# Mutating a minibinder against the UPF0301 protein CMQ41_11175

The target is the bacterial UPF0301 protein CMQ41_11175, or possibly one domain of it: MADSSLENYLENQFLIAMPQLADSYFSNTVTYLWKHNKQGALGIVINKPLQANVFDILDELDIVCDADEDEFQKQHVLAGGPVEPDKGFIIHDAENRWESSISVTSNITICTSKSILKDIASRSGPSNYLIALGCAGWEAGQLEREISENAWLTAPASSELIFSKDHASKVNKAAALLGIDMQQISPQTGHS

The starting design is a minibinder of 86 residues: HSYRVYTHKSTDEEGNPILYVDIKGDVFKFKFKNLEDKRKVRDKLYDTPITEETVEALKKGKISELPPELAKAIKEYGEFVEYLGR

Here is the predicted structure of the unmutated complex.
């Protein structure tokens, strides 16, 4: 009865971390929500690059790259969240043909199968993809509470922003969809 | 003063509840036998002032150096698995 007002779940939205989260894993992050229902939510941070690149992941898994390694060495793997930091999540735009996959929209699929990596290495995989290690997981009601406490802004997701390799600009570009300049939203850190 | 605690949930392959605890970007992993035990430790984490000394003890896995009621809850109801880093 009272909880029926929370029927607008935020699947396929961005979460933009507000300054209250400056003391968390999520400081200065954009998170893509790919599941949100009454049992909780799942998301992947899309702008937090690791030192490791795609070639490092393929090499660690003994997956052979036939041709130009340069492309794979230039693409960073992302820190996708604090949950399961050894588990790979591949966000991509291809028609779903791999196991352990969920199509969020016609242009955005989440895959956790290692088989997609073999196709990526042989250049028969998705045209656009990200590889993230780890994810974020909220309990039932938790994300809704955090939003009501102004911890997150929500914005419509776009595949252009998800697949952009310019991670540094993602916060500002996501906020711009809301008419917000994140540089004017600063945490109060105390002035004497 | 104390730091905010943020949590994220998971479940391992055996069905055990897992809690990932984020304090100033430092992430700590806890494992539980059931959801009630997870709730007891999670609630204690939210209710206990978490200081820099507490964070340093967790980084070193020294549960007995935590505030006494938090240490007791973790020892009785949970398992500190590891510090995962920043």
């Amino acid at each position: 009865m009272a909880d029926s007002s929370l029927e607008n779940y935020l699947e396929n939205q961005f979460l933009i971390a507000m300054p209250q989260l400056a003391d968390s894993y999520f400081s200065n992050t954009v998170t893509y929500l790919w599941k949100h229902n009454k049992q909780g939510a799942l998301g992947i941070v899309i702008n937090k690059p690791l030192q490791a690149n795609v070639f490092d992941i393929l090499d660690e898994l003994d997956i052979v790259c036939d041709a130009d390694e340069d492309e794979f060495q230039k693409q960073h793997v992302l820190a996708g969240g604090p949950v399961e930091p050894d588990k790979g999540f591949i966000i991509h735009d291809a028609e779903n043909r791999w196991e352990s996959s969920i199509s969020v929209t016609s242009n955005i699929t989440i895959c956790t199968s290692k088989s997609i990596l073999k196709d990526i290495a042989s250049r028969s995989g998705p045209s656009n993809y990200l590889i993230a290690l780890g994810c974020a997981g909220w309990e039932a009601g938790q994300l809704e509470r955090e939003i009501s406490e102004n911890a997150w802004l929500t914005a419509p997701a776009s595949s252009e922003l998800i697949f952009s390799k310019d991670h540094a600009s993602k916060v500002n570009k996501a906020a711009a969809l809301l008419g917000i300049d994140m540089q004017q939203i600063s945490p109060q850190t105390g002035h004497s | 003063h104390s730091y905010r605690v943020y949590t994220h949930k998971s479940t391992d392959e055996e069905g055990n509840p897992i809690l990932y605890v984020d304090i100033k970007g430092d992430v700590f992993k806890f494992k539980f036998k059931n959801l009630e035990d997870k709730r007891k430790v999670r609630d204690k984490l939210y209710d206990t002032p978490i200081t820099e000394e507490t964070v340093e003890a967790l980084k070193k896995g020294k549960i007995s150096e935590l505030p006494p009621e938090l240490a007791k809850a973790i020892k009785e109801y949970g398992e500190f698995v590891e510090y995962l880093g920043r």

The site comprises two target loops, Gln20 to Phe26 and Pro82 to Pro85, and a strand, Ala136 to Trp138, which leads through Glu139 into a helix bearing Gln142 and Arg145. The binder's first strand hydrogen bonds to this strand, its second strand meets both loops, and its first helix faces target Glu139.

All structures and binding outcomes here come from computation, and none is measured. Each candidate is made from, and compared with, the parent sequence, meaning the best design so far.

## 1. p.Lys38Arg and p.Leu84Asp

With p.Lys38Arg and p.Leu84Asp together, predicted binding is weaker. Lys38, in the binder's first helix, forms a salt bridge with target Glu139, whereas arginine finds no lasting partner. Binder Leu84 rests against target Pro85, which aspartate hardly reaches. A carboxylate is a poor match for a nonpolar proline ring, but either mutation could be responsible, and neither is kept.

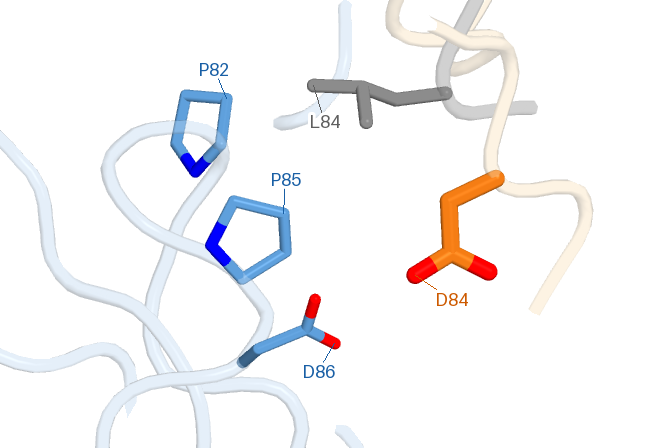
The p.Leu84Asp mutation, with the old side chain in gray, the new one in orange, and target Pro82, Pro85 and Asp86 in blue. The close-ups each come from a single predicted structure, whose polar contacts are dashed; some don't hold up in repeat predictions, and the text doesn't count them.

## 2. p.Arg4Ile and p.Val27Met

The candidate carrying p.Arg4Ile and p.Val27Met ranks far lower. In the parent sequence, loop residue Arg4 only grazes target Gln20 and Asp23, while Val27 in the third strand sits against target Pro82. Methionine may be too long for that spot, although the candidate cannot be placed reliably and the two effects cannot be separated.

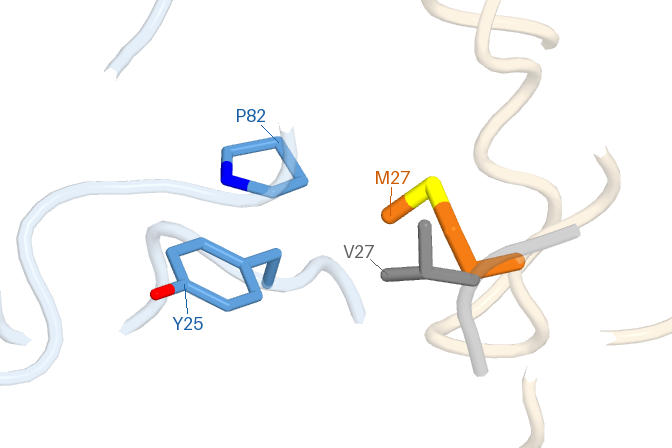
The p.Val27Met mutation with target Tyr25 and Pro82.

## 3. p.Leu19Ile

The mutation p.Leu19Ile is computed to be unfavorable. Either side chain, in the binder's second strand, makes only glancing contact with target Glu139. Binder His8 loses its packing against target Ala136, but the contacts offer no clear explanation.

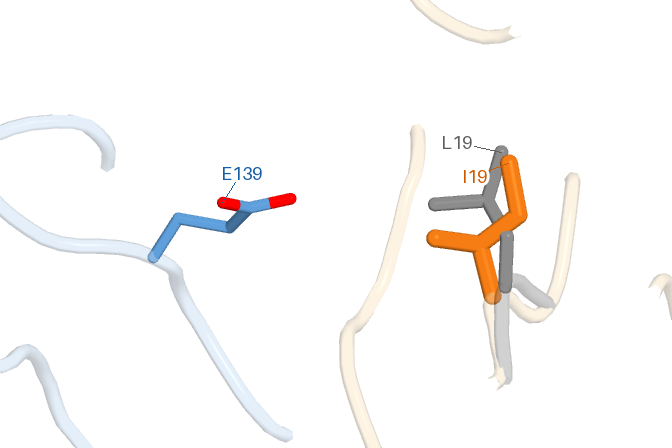
The p.Leu19Ile mutation with target Glu139.

## 4. p.Ser10Tyr

Predicted binding is greatly reduced by p.Ser10Tyr. Ser10, in the binder's first strand, hydrogen bonds to target Glu84; with tyrosine, no dependable bound arrangement emerges. Both residues have a hydroxyl, but tyrosine holds it at the end of a large ring that probably does not fit beside this loop.

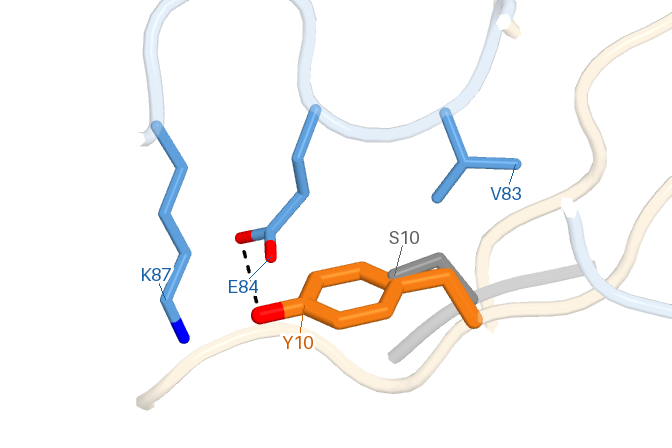
The p.Ser10Tyr mutation with target Val83, Glu84 and Lys87.

## 5. p.Arg4Gln and p.Tyr20Lys

Combining p.Arg4Gln with p.Tyr20Lys gives a much poorer predicted binder. Tyr20, in the binder's second strand, lies against target Pro82 and Val83 and hydrogen bonds to the backbone of target Glu84. Flexible, charged lysine lacks that flat surface, making it a likelier cause than the peripheral change at position 4. The candidate's own contacts are too uncertain to confirm this.

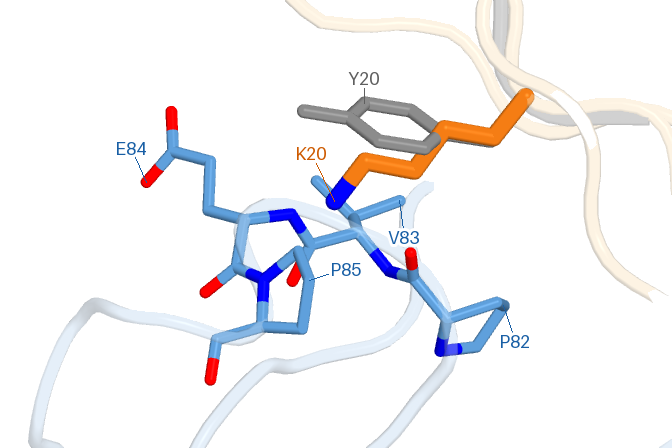
The p.Tyr20Lys mutation, superimposed on the parent's pose, with target Pro82, Val83, Glu84 and Pro85.

## 6. p.Thr7Leu and p.Val27Trp

The pair p.Thr7Leu and p.Val27Trp ranks far below the parent sequence. Binder Thr7 bonds to target Gln142 through its backbone, which leucine could in principle also do. Tryptophan puts a bulky ring where binder Val27 meets target Pro82. Crowding is again plausible but unproven, since there are two mutations and no trustworthy model of the complex.

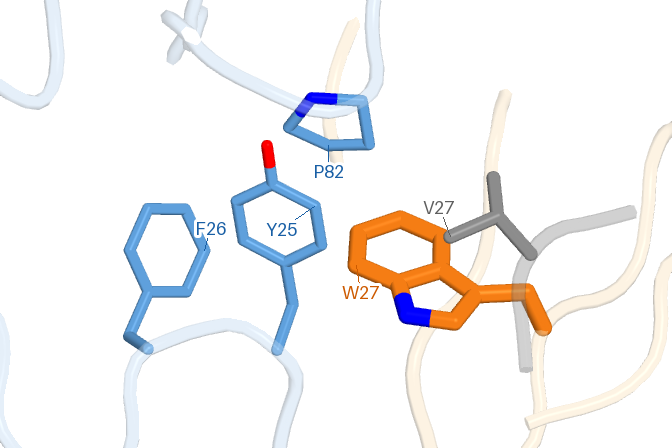
The p.Val27Trp mutation with target Tyr25, Phe26 and Pro82.

## 7. p.Arg4Lys

With p.Arg4Lys, predicted binding is stronger. Arginine brushes target Gln20 and Asp23, lysine brushes only Gln20, and binder Tyr6 loses a hydrogen bond to target Asp23. The charge is the same and no new interaction appears, so the contacts do not account for the gain. This candidate becomes the parent sequence.

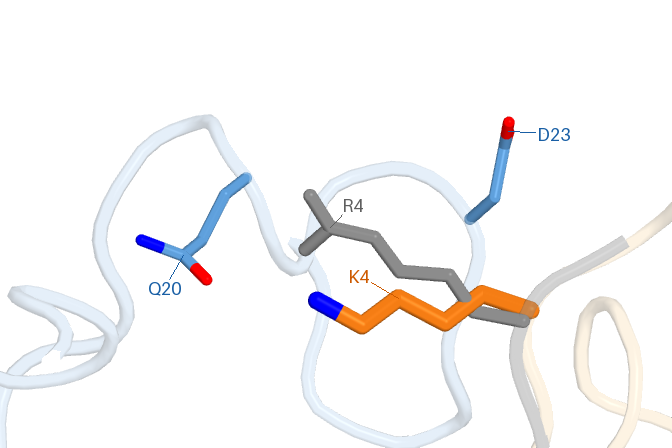
The p.Arg4Lys mutation with target Gln20 and Asp23.

## 8. p.Tyr20Phe

The mutation p.Tyr20Phe is computed to be strongly unfavorable. Phenylalanine still covers target Pro82 and Val83, but without a hydroxyl it cannot bond to the backbone of target Glu84. Binder His8 also loses contact with target Ala136. Because the ring's packing survives, the result suggests that the hydrogen bond is a large part of what tyrosine contributes.

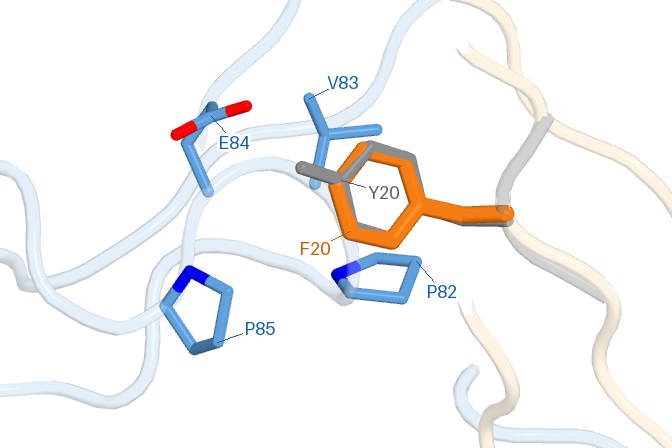
The p.Tyr20Phe mutation with target Pro82, Val83, Glu84 and Pro85.

## 9. p.Tyr6Met and p.Arg42Gly

Together, p.Tyr6Met and p.Arg42Gly make predicted binding much weaker. Binder Tyr6 nestles against target Leu21 and Ser24 and bonds to the backbone of target Gln20, while binder Arg42 pairs with target Glu139. Methionine lacks the ring and hydroxyl; glycine removes the charge and tends to destabilize helices. Any of these losses might explain why the candidate has no well-defined position on the target.

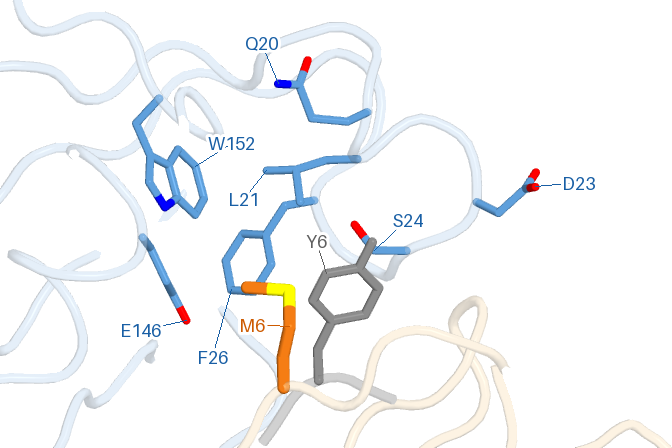
The p.Tyr6Met mutation with target residues including Gln20, Leu21, Asp23 and Ser24.

## 10. p.Gly25Pro

The p.Gly25Pro candidate ranks far lower. Gly25 lies in a binder loop that skims target Asp23, Ser24 and Tyr25, and the adjacent binder Lys24 shares a backbone hydrogen bond with target Asp23. Glycine permits backbone angles that proline cannot adopt, so the loop may be distorted, though the modelled complex is too uncertain to show it.

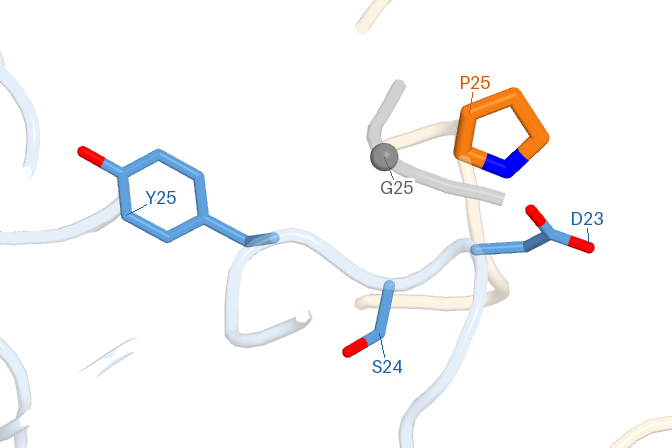
The p.Gly25Pro mutation with target Asp23, Ser24 and Tyr25.

## 11. p.Lys9Arg and p.Tyr20Arg

Introducing p.Lys9Arg and p.Tyr20Arg sharply reduces predicted binding, and no reliable placement is found. Binder Lys9 lies along target Trp138 and Glu139, and arginine at least preserves its charge. At binder position 20, arginine replaces the phenol ring beside target Pro82 and Val83 with a cation. That seems the more damaging change, although it is not tested alone.

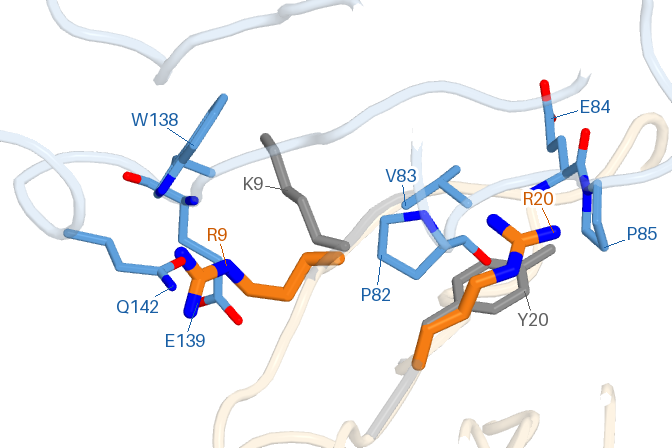
The p.Lys9Arg and p.Tyr20Arg mutations, superimposed on the parent's pose, with target residues including Pro82, Val83, Trp138 and Glu139.

## 12. p.Tyr20Ser

On its own, p.Tyr20Ser yields a far poorer predicted binder, whose position on the target is unresolved. Serine has a hydroxyl but is probably too short to reach the backbone of target Glu84 or to cover target Pro82 and Val83. Taken with phenylalanine, it implies that the position needs both the hydroxyl and the ring that positions it.

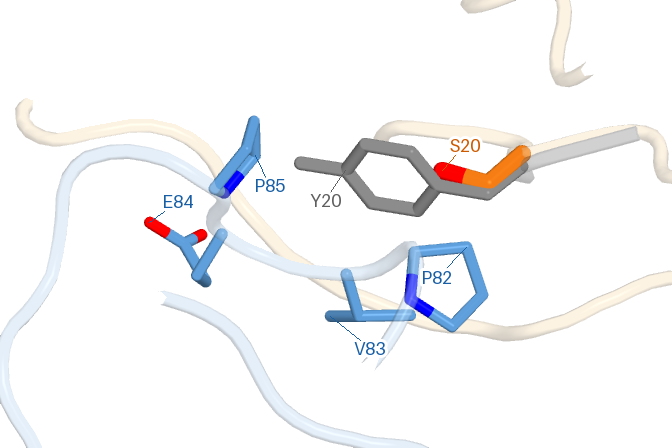
The p.Tyr20Ser mutation with target Pro82, Val83, Glu84 and Pro85.

## 13. p.Lys38Tyr

Predicted binding is essentially unchanged by p.Lys38Tyr. The salt bridge to target Glu139 gives way to a hydrogen bond and packing with the same residue, apparently an even exchange. Binder His8 loses contact with target Ala136, and binder Lys9 with target Gln39 and Trp138, at no evident net cost. The parent sequence keeps Lys38.

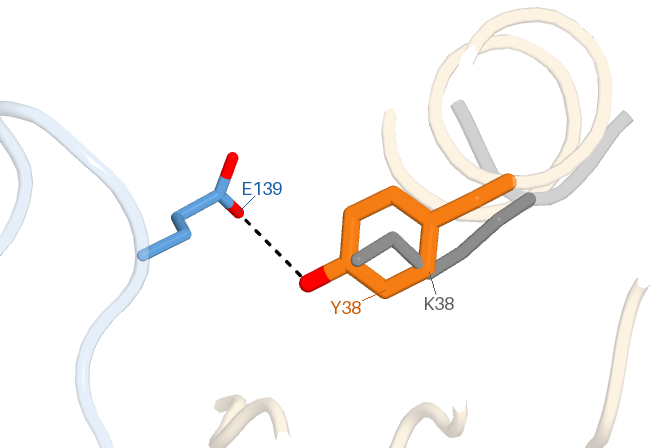
The p.Lys38Tyr mutation with target Glu139.

## 14. p.Lys38Arg

Taken alone, p.Lys38Arg ranks far lower. Arginine could in principle preserve lysine's salt bridge to target Glu139, yet no convincing complex is obtained. Both candidates with Arg38 fare poorly while uncharged tyrosine is tolerated, so neither charge nor bulk alone explains the pattern. The geometry of the guanidinium group may be at fault.

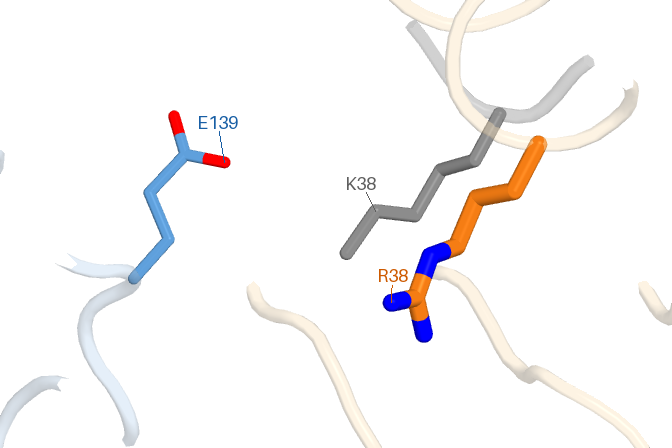
The p.Lys38Arg mutation with target Glu139.

## 15. p.Lys9Ser and p.Lys75Glu

With p.Lys9Ser and p.Lys75Glu, predicted binding is improved. Binder Ser9 keeps the backbone hydrogen bond to target Gly137 but gives up lysine's contacts with target Gln39, Trp138 and Glu139. Position 75, in the binder's third helix, has no persistent target contact before or after.

Elsewhere, binder Arg39 gains a salt bridge to target Glu139, and binder Tyr6 regains its bond to target Asp23. These may outweigh the hydrogen bonds lost from binder His8 to target Gly137 and from binder Ser10 to target Glu84, and the approach of binder Arg42 to the like-charged target Arg145. Neither mutation can be credited separately, and both enter the parent sequence.

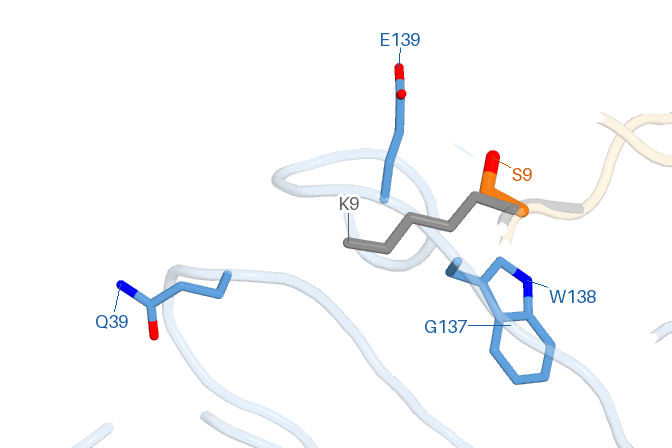
The p.Lys9Ser mutation with target Gln39, Gly137, Trp138 and Glu139.

## 16. p.His8Asn

The mutation p.His8Asn is computed to be favorable. Binder His8 touches target Phe26, Pro82, Val83 and Ala136 through Trp138. The smaller asparagine touches only Phe26, Pro82 and Gly137 of these, but restores the hydrogen bond to the Gly137 backbone. Binder Thr7 also gains a hydrogen bond to target Gln142. Well-placed polar groups appear to matter more here than breadth of packing, and Asn8 is carried forward.

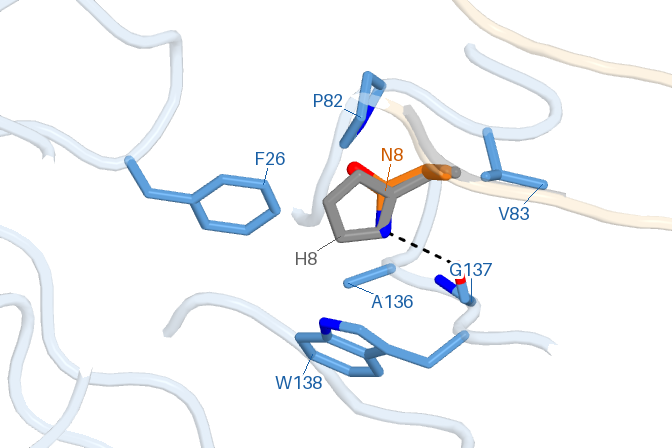
The p.His8Asn mutation with target Phe26, Pro82, Val83, Ala136, Gly137 and Trp138.

## 17. p.Val55Ile and p.Ile63Pro

The candidate with p.Val55Ile and p.Ile63Pro ranks about level with the parent sequence. Position 55 is in the binder's second helix and position 63 in a loop. Neither engages the target before or after, which is consistent with the outcome, and the mutations are not kept.

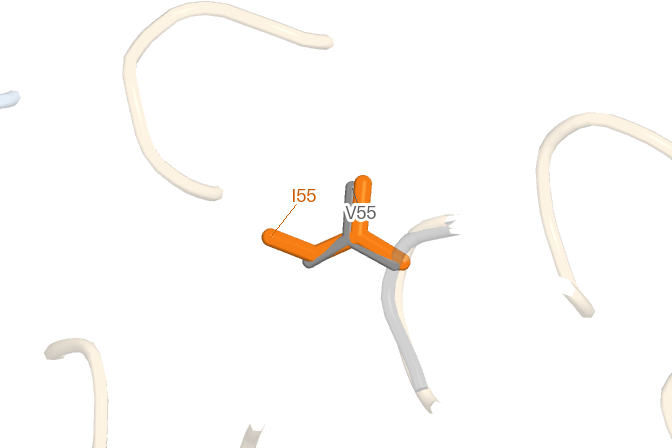
The p.Val55Ile mutation, with no target residue near enough to be drawn.

## 18. p.Lys4His and p.Arg42Thr

After p.Lys4His and p.Arg42Thr, predicted binding is much the same. Binder residue 4 trades a faint contact with target Gln20 for one with target Asp23. Threonine drops binder Arg42's salt bridge to target Glu139, and the bridge from binder Arg39 disappears too. Relief of repulsion from target Arg145 may offset these losses. The parent sequence stays as it is.

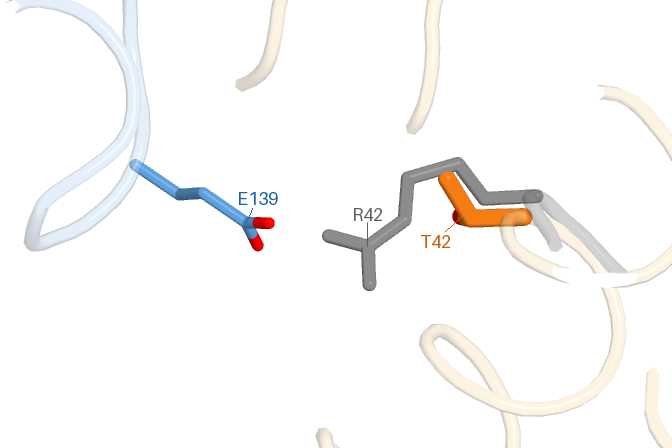
The p.Arg42Thr mutation with target Glu139.

## The resulting design

The best design is candidate 16, which carries p.Arg4Lys, p.His8Asn, p.Lys9Ser and p.Lys75Glu. It ranks far above the starting design, and its interface is predicted with confidence.

Its sequence is: HSYKVYTNSSTDEEGNPILYVDIKGDVFKFKFKNLEDKRKVRDKLYDTPITEETVEALKKGKISELPPELAKAIEEYGEFVEYLGR

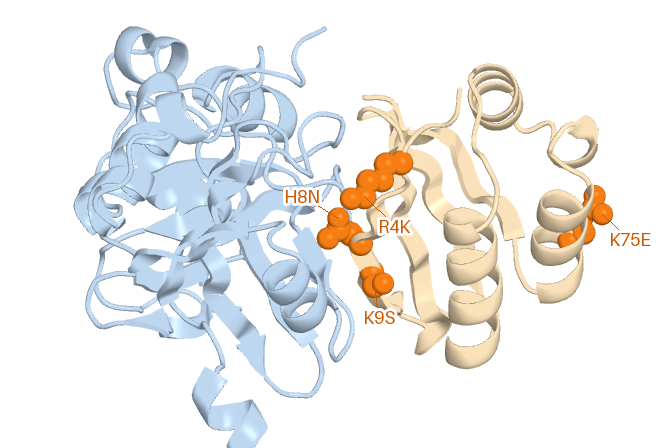
The whole final complex, with the target in pale blue, the binder in pale orange, and side chains that differ from the start as orange spheres.

## What this target wants from a binder

The predictions favor an interface built on the binder's first two strands, with hydrogen bonds to the target's backbone. Asparagine is preferred to histidine at binder position 8, where it bonds to target Gly137. Position 9 reaches the same glycine through its backbone, and serine suffices, at least alongside binder Glu75. Binder Thr7 engages target Gln142.

The clearest preference is for tyrosine at binder position 20, with its ring against target Val83 and its hydroxyl at the backbone of target Glu84. Every candidate replacing it ranks far lower, even with phenylalanine.

The favored designs also keep binder Tyr6 against target Leu21 and Ser24, and the aliphatic binder residues Val27 and Leu84 against target Pro82 and Pro85 respectively, although the evidence comes only from paired mutations. Binder Asp22 and Lys24 bond to the backbone of target Tyr25 and Asp23 but are never varied. Basic binder residues 38, 39 and 42 surround target Glu139, yet their salt bridges appear replaceable.

Within the binder, the predictions argue against arginine at 38, isoleucine at 19, a bulky ring at 10, proline in place of Gly25 and, less certainly, large side chains at 27.